Mutating an antibody Fv against ribosomal protein uS17

The target is small ribosomal subunit protein uS17: MAEERNVRKVRVGKVVSDKMEKTVVVAVERKVPHALYNKPMVSTKRFKAHDENNECRIGDTVKIVETRPLSKDKCWRVVEILERQK

The starting Fv, with its heavy chain (HC) and light chain (LC) each numbered sequentially: VH: DVQLVESGGGLVQPGGSRKLSCAASGFTFKLYDMHWVRQAPEKGLEWVAYITPDGTMKYYADTVKGRFTISRDNPKNTLFLQMTSLRSEDTAMYYCAREYYGPDYGAWVMDVWGAGTTVTVSS VL: DIQLTQSPASLAVSLGQRVTISCRASESVLLRGKNWLQWYQQKPGQPPKLLIYAASILQSGVPARFSGSGSGTDFSLNIHPVEEDDIAMYFCQQDLFLRWTFGGGTKLEIK

The two are predicted to dock like this:
């Protein structure tokens, strides 16, 4: 019987700010139901994520994973740059 | 069974070096944050070092920063602590511990500890 | 770093009595509605064992006679009724912001 596991939330989004030391802001889009429309609506949520090596740039598509709070507002870290802009 | 087994302790002279190993079994090692925690004889616990599952983030207690390096070999299910410039105050039992994420409460806790390995720094 | 001060440093009680161990943090460990504080038991010759996390949540397999309470800076571990198996050192621990610190420990003995 294998242990089930240490499952952390994972999100994919676009870097929209990289002005802070070792910290980026990642915009993650999701589709949400809207009561007045027959179609889902897009909602965007922003997350502060840790970027240990300051490698992310605005426009990059990144994978972030949930982690223990690194500061009052930062509980995510960048684990992969999936796509560079340009 | 989930198990952590430390090795590599022993007697070392001041200024010397020692590399500790922690062999993990019974769980998917590469998914877990890991720690080293030490306990001097007849004293309390002191956190020493932390490493993320992918090894990209490493943090150290101020008392060991610059002298100790935590690392991991995920294919071999092994955690390491490289110690250099050892001092008498580094004499302790060294434990490795895994960090478990409890999704129901969103808690990260050191839930499994090894039995420890003793490092003694003495002339 | 957040300092944790435990009291008492040691105590001896009779079987069946209630024990309360105090842990005071130099700064609040409350963040996002959770207290980032754990309690560990360490029996002689053994590694620490997790008892309680998030101040009050009992780890799986830990007897219900253990409980934790408190918030912010003031925390307590309660044991009732005390049994022979509870002879150990007890440590509180906080884990905010990549700064793991432990209390000095409380030694529990049976009279």

All structures and outcomes here are computed predictions, and none has been tested by experiment.

Round 1. Is there any binding benefit from LC Phe97Tyr and Leu98Ile in CDR-L3? Result: No predicted benefit and no harm, so the starting Fv remains the working design. Tyrosine lies against target residues Pro69 to Lys72, as phenylalanine does, and adds a backbone hydrogen bond to target Arg68. Isoleucine gives up most of leucine's packing against target Arg68 and Leu70, so gain and loss may cancel.

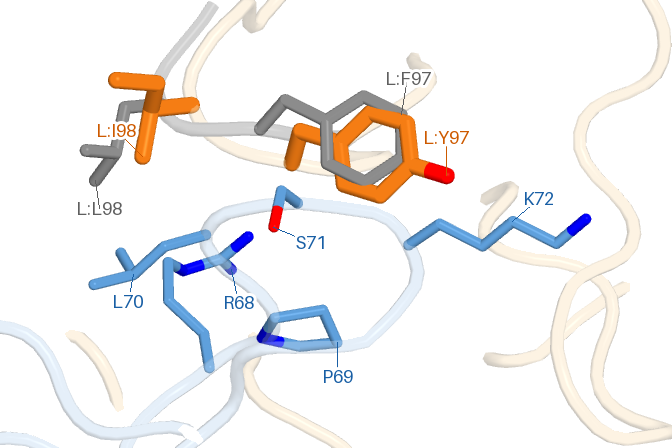
LC Phe97Tyr and Leu98Ile beside target Arg68 to Lys72, with old side chains gray, new ones orange and target residues blue. These views use one predicted model apiece and draw its polar contacts as dashes; the text goes by what most predictions agree on, which may be fewer bonds.

Round 2. Is binding worse or better with HC Asp33Tyr in CDR-H1 and LC Asp95Gly in CDR-L3? Result: Predicted to be far worse. In the working design, HC Asp33 forms a salt bridge with target Arg8, and LC Asp95 forms one with target Arg68. The variant cannot be placed reliably on the target. Removing two acids that face arginines is a plausible cause, though their effects cannot be separated.

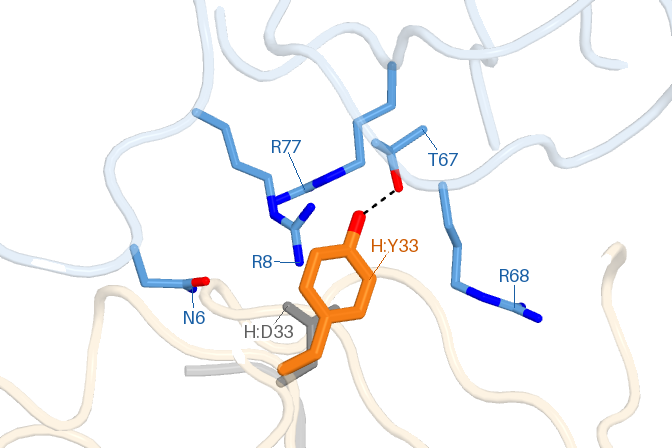
HC Asp33Tyr with target Asn6, Arg8, Arg68 and Arg77.

Round 3. Could HC Trp108Thr in CDR-H3 cost the binder some of its grip? Result: Yes, the modelled grip loosens. Tryptophan spans target Glu66, Thr67 and Arg68, whereas threonine touches and hydrogen-bonds to Arg68 alone. The broad ring probably provides coverage that new packing by HC Tyr100 and Tyr101 cannot replace.

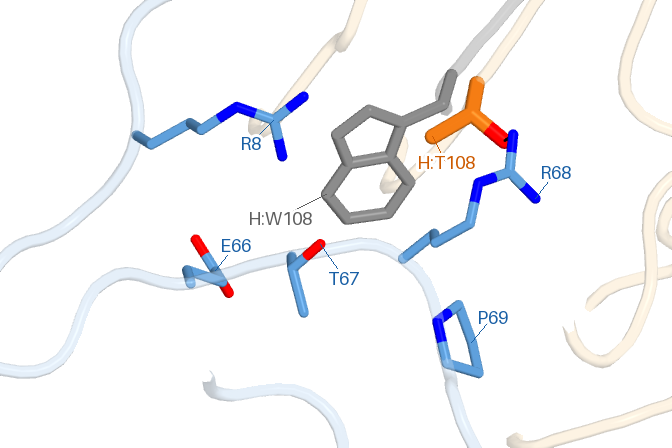
HC Trp108Thr with target Arg8 and Glu66 to Pro69.

Round 4. Does binding gain anything from HC Tyr32Ala in CDR-H1 and HC Tyr59Leu in CDR-H2? Result: Nothing; the pair is a predicted liability. HC Tyr32 rests against target Asn6, while HC Tyr59 only grazes target His50 and Glu52. Neither smaller replacement keeps a steady contact, so lost packing may be the cost.

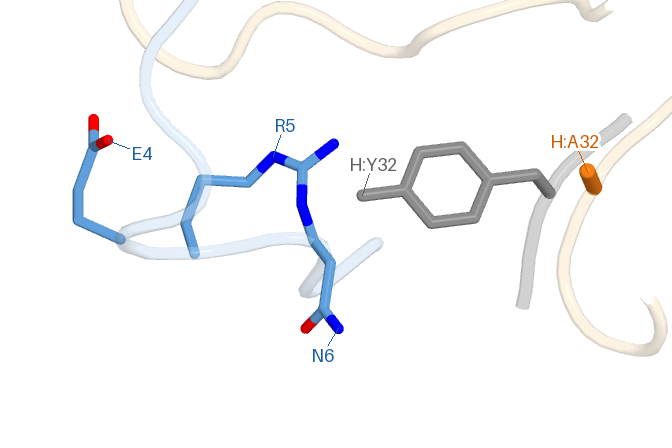
HC Tyr32Ala with target Glu4, Arg5 and Asn6.

Round 5. Does LC Asp95Glu make binding worse or better? Result: Worse, by prediction. Glutamate keeps the salt bridge to target Arg68 but loses aspartate's packing and backbone hydrogen bond there. HC Trp108 also loses its backbone hydrogen bond to that arginine. The charge is unchanged, which suggests that the extra methylene upsets a close fit.

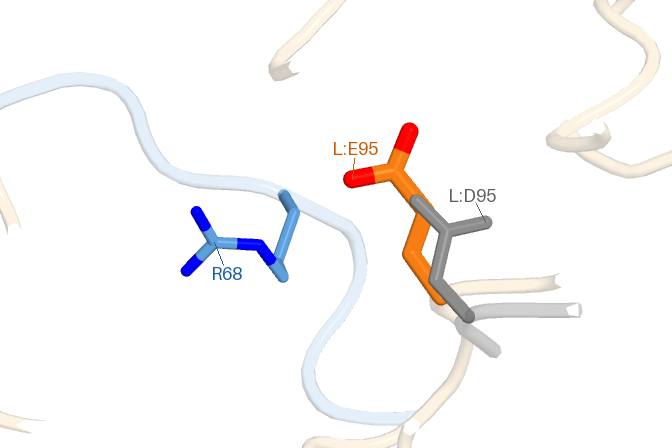
LC Asp95Glu with target Arg68.

Round 6. Could HC Leu31Ser in CDR-H1, HC Glu99Met in CDR-H3 and LC Phe97Gln weaken the binder's hold? Result: Yes, the predicted hold is far weaker. Beforehand, HC Leu31 contacts target Arg5 and Asn6, HC Glu99 pairs with the charge of target Arg68, and LC Phe97 covers target Pro69 to Lys72. The variant has no dependable binding orientation. Losing a salt bridge and an aromatic surface together could explain this, but no single mutation can be blamed.

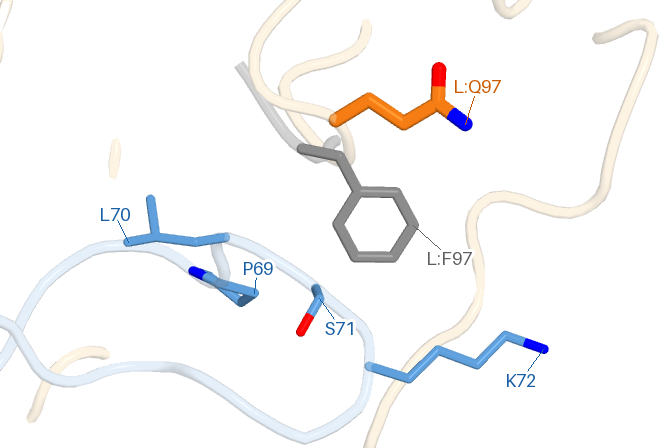
LC Phe97Gln, overlaid on the working design's pose, with target Pro69 to Lys72.

Round 7. Is there any binding benefit from HC Tyr101Arg in CDR-H3? Result: None; it is a computed liability. Arginine retains the backbone hydrogen bond to target Asn6 and turns a hydrogen bond with target Glu66 into a salt bridge, but tyrosine's packing against target Val7 and Arg8 disappears. A long, positive side chain may be poorly suited to a spot so near Arg8.

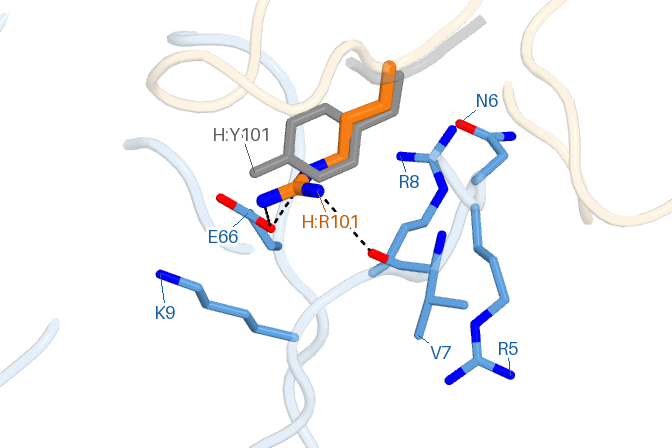
HC Tyr101Arg with target Arg5 to Lys9 and Glu66.

Round 8. Is binding worse or better with HC Thr56Pro in CDR-H2? Result: Neither; the prediction is about the same, and the working design is still the starting Fv. Threonine hydrogen-bonds to target Arg77, while proline, lacking a hydroxyl, merely brushes target Arg77 and Glu52. That bond appears to be dispensable.

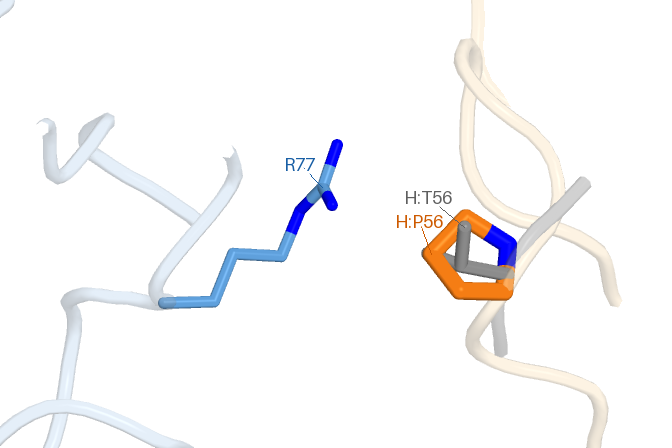
HC Thr56Pro with target Arg77.

Round 9. Could HC Tyr32Phe, together with HC Thr52Val and Tyr59Arg in CDR-H2, cost some grip? Result: No, the predicted grip tightens, and all three enter the working design. HC Arg59 replaces a glancing contact with a salt bridge to target Glu52. HC Val52 leans on target Arg77 as threonine does, and HC Phe32 lacks tyrosine's steady contact with target Asn6. The new charge pair is a plausible contributor, but it is not tested alone.

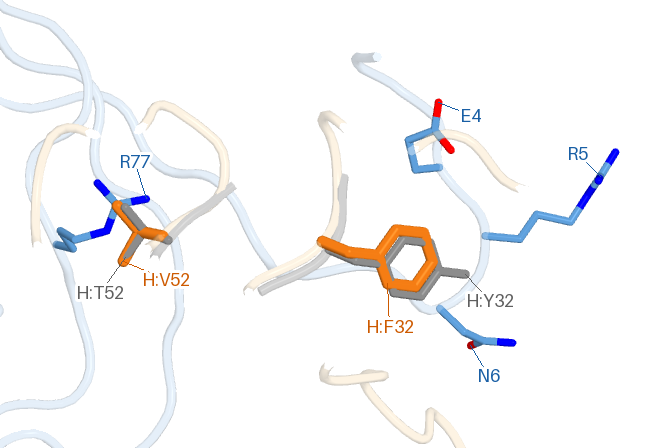
HC Tyr32Phe and Thr52Val with target Glu4 to Asn6 and Arg77.

Round 10. Do HC Val52Ile and Glu99Asp bring any binding benefit? Result: None; they are predicted to do harm. Isoleucine still meets target Arg77, and aspartate still bridges to target Arg68. Nearby, however, HC Asp54 loses its salt bridge to target Arg77, HC Thr56 loses its hydrogen bond, and HC Met57 leaves target His50. The bulkier isoleucine or the shorter acid may shift how CDR-H2 sits.

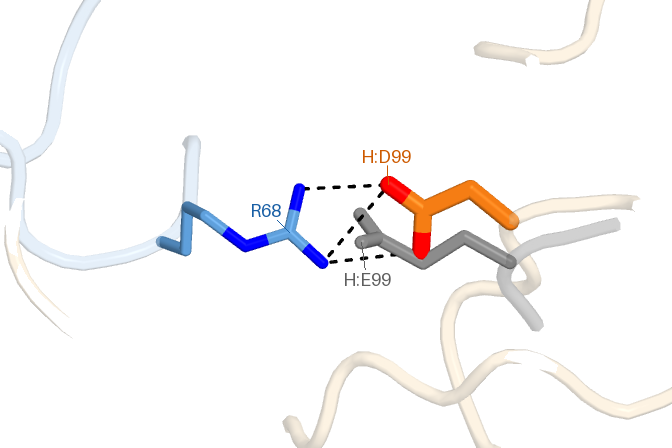
HC Glu99Asp with target Arg68.

Round 11. Is binding worse or better with HC Glu99Pro? Result: Worse, as modelled. Glutamate's salt bridge with target Arg68 gives way to a faint touch. Proline has no charge to offer the arginine and also constrains the backbone, either of which could matter.

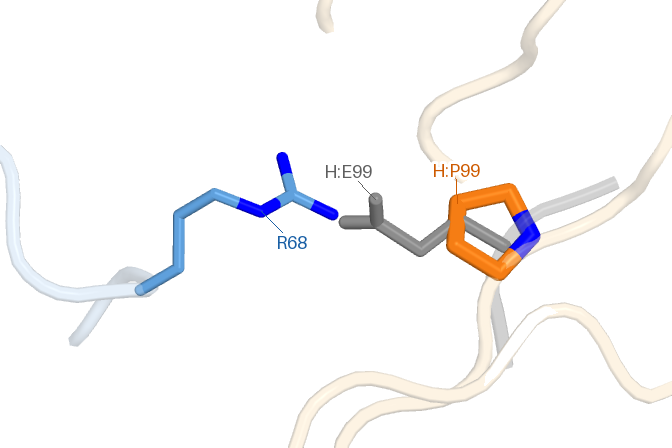
HC Glu99Pro with target Arg68.

Round 12. Could HC Leu31Glu loosen the binder's grip? Result: No, the computed grip tightens, and the mutation is carried forward. In the working design, leucine by now only skims target Arg8. Glutamate forms a salt bridge with target Arg5, hydrogen-bonds to target Asn6 and packs against both, while HC Phe27 and Thr28 gain contacts with target Glu4. An acid here seems to help secure the target's polar N-terminal stretch along CDR-H1.

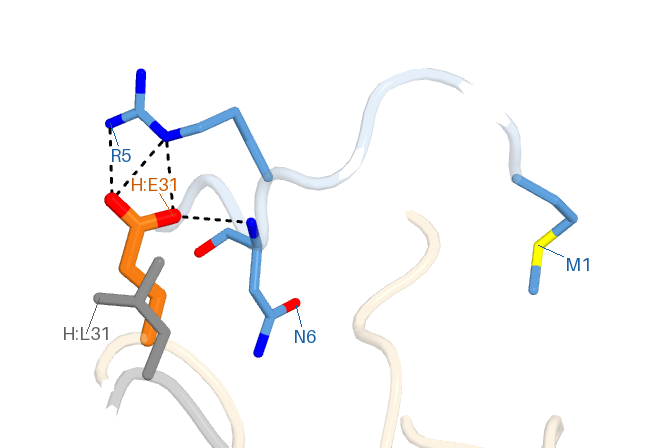
HC Leu31Glu with target Met1, Arg5 and Asn6.

Round 13. Is there any binding benefit from HC Glu31Asp and Tyr101Asn? Result: Yes, a predicted benefit, and both join the working design. Aspartate keeps the salt bridge to target Arg5 and makes backbone hydrogen bonds to target Arg8 as well as Asn6. Asparagine retains the bond to Asn6 and trades tyrosine's hydrogen bond with target Glu66 for one to the backbone of target Val7. HC Glu99 and Tyr105 also gain contacts along this stretch, so the shorter pair may let it settle closer, though neither mutation can take sole credit.

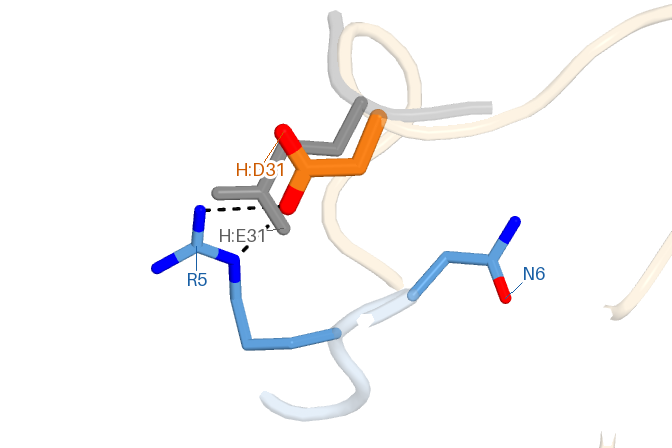
HC Glu31Asp with target Arg5 and Asn6.

Round 14. Is binding worse or better with HC Gly26Arg in CDR-H1 and LC Asp95Gln? Result: Far worse in the prediction. HC position 26 hardly reaches the target's N-terminus with either residue. Neutral glutamine forfeits aspartate's salt bridge, packing and backbone hydrogen bond at target Arg68, which now engages HC Asp33 and Tyr50. This rearrangement is the likelier cause, although the mutations are only tested together.

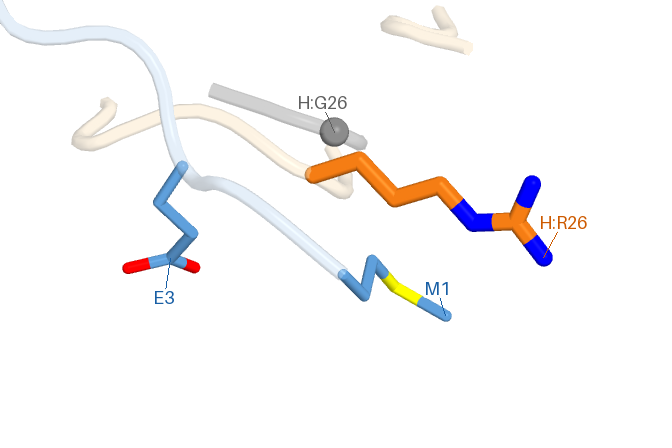
HC Gly26Arg with target Met1 and Glu3.

Round 15. Could HC Glu99Asp on its own cost some grip? Result: Yes, the grip is expected to loosen, so glutamate stays. Aspartate preserves the salt bridge to target Arg68 but no longer packs against it. HC Trp108 also loses its backbone hydrogen bond to that arginine and its packing against target Glu66. As in round 5, the acid's length appears to matter along with its charge.

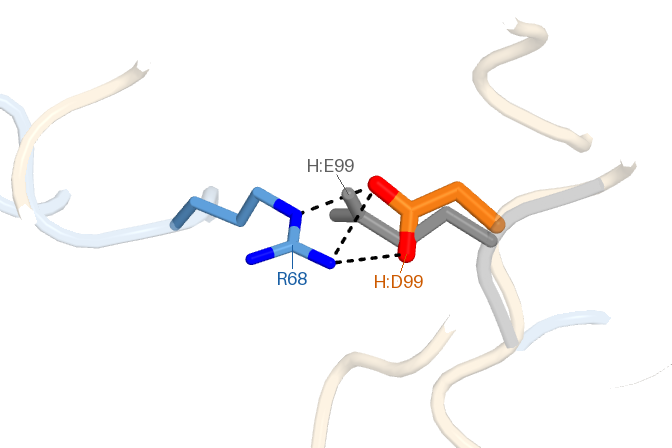
HC Glu99Asp beside target Arg68.

The best design overall comes from round 13 and is predicted to bind far better than the start. It carries HC Leu31Asp, Tyr32Phe, Thr52Val, Tyr59Arg and Tyr101Asn, with LC unchanged.

Its sequence: VH: DVQLVESGGGLVQPGGSRKLSCAASGFTFKDFDMHWVRQAPEKGLEWVAYIVPDGTMKRYADTVKGRFTISRDNPKNTLFLQMTSLRSEDTAMYYCAREYNGPDYGAWVMDVWGAGTTVTVSS VL: DIQLTQSPASLAVSLGQRVTISCRASESVLLRGKNWLQWYQQKPGQPPKLLIYAASILQSGVPARFSGSGSGTDFSLNIHPVEEDDIAMYFCQQDLFLRWTFGGGTKLEIK

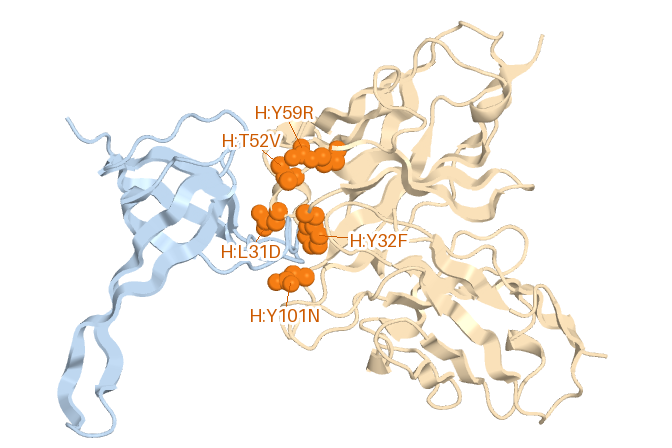
The final complex, with the target pale blue, the binder pale orange and side chains that differ from the start as orange spheres.

The predictions favor a binder that surrounds target Arg68 with glutamate at HC 99, aspartate at LC 95 and tryptophan at HC 108, while an aromatic ring at LC 97 covers the adjoining target loop. Along the target's N-terminal stretch, they favor an acid at HC 31 for Arg5 and keeping HC Asp33 for Arg8, with HC Asp31 and Asn101 the best combination tried. In CDR-H2, the favored design pairs HC Arg59 with target Glu52 and HC Asp54 with target Arg77.

The predictions argue against resizing or neutralizing the acids around target Arg68, shrinking HC Trp108, or placing arginine at HC 101. Matching charges seems to pay off when the neighboring packing and backbone hydrogen bonds survive too.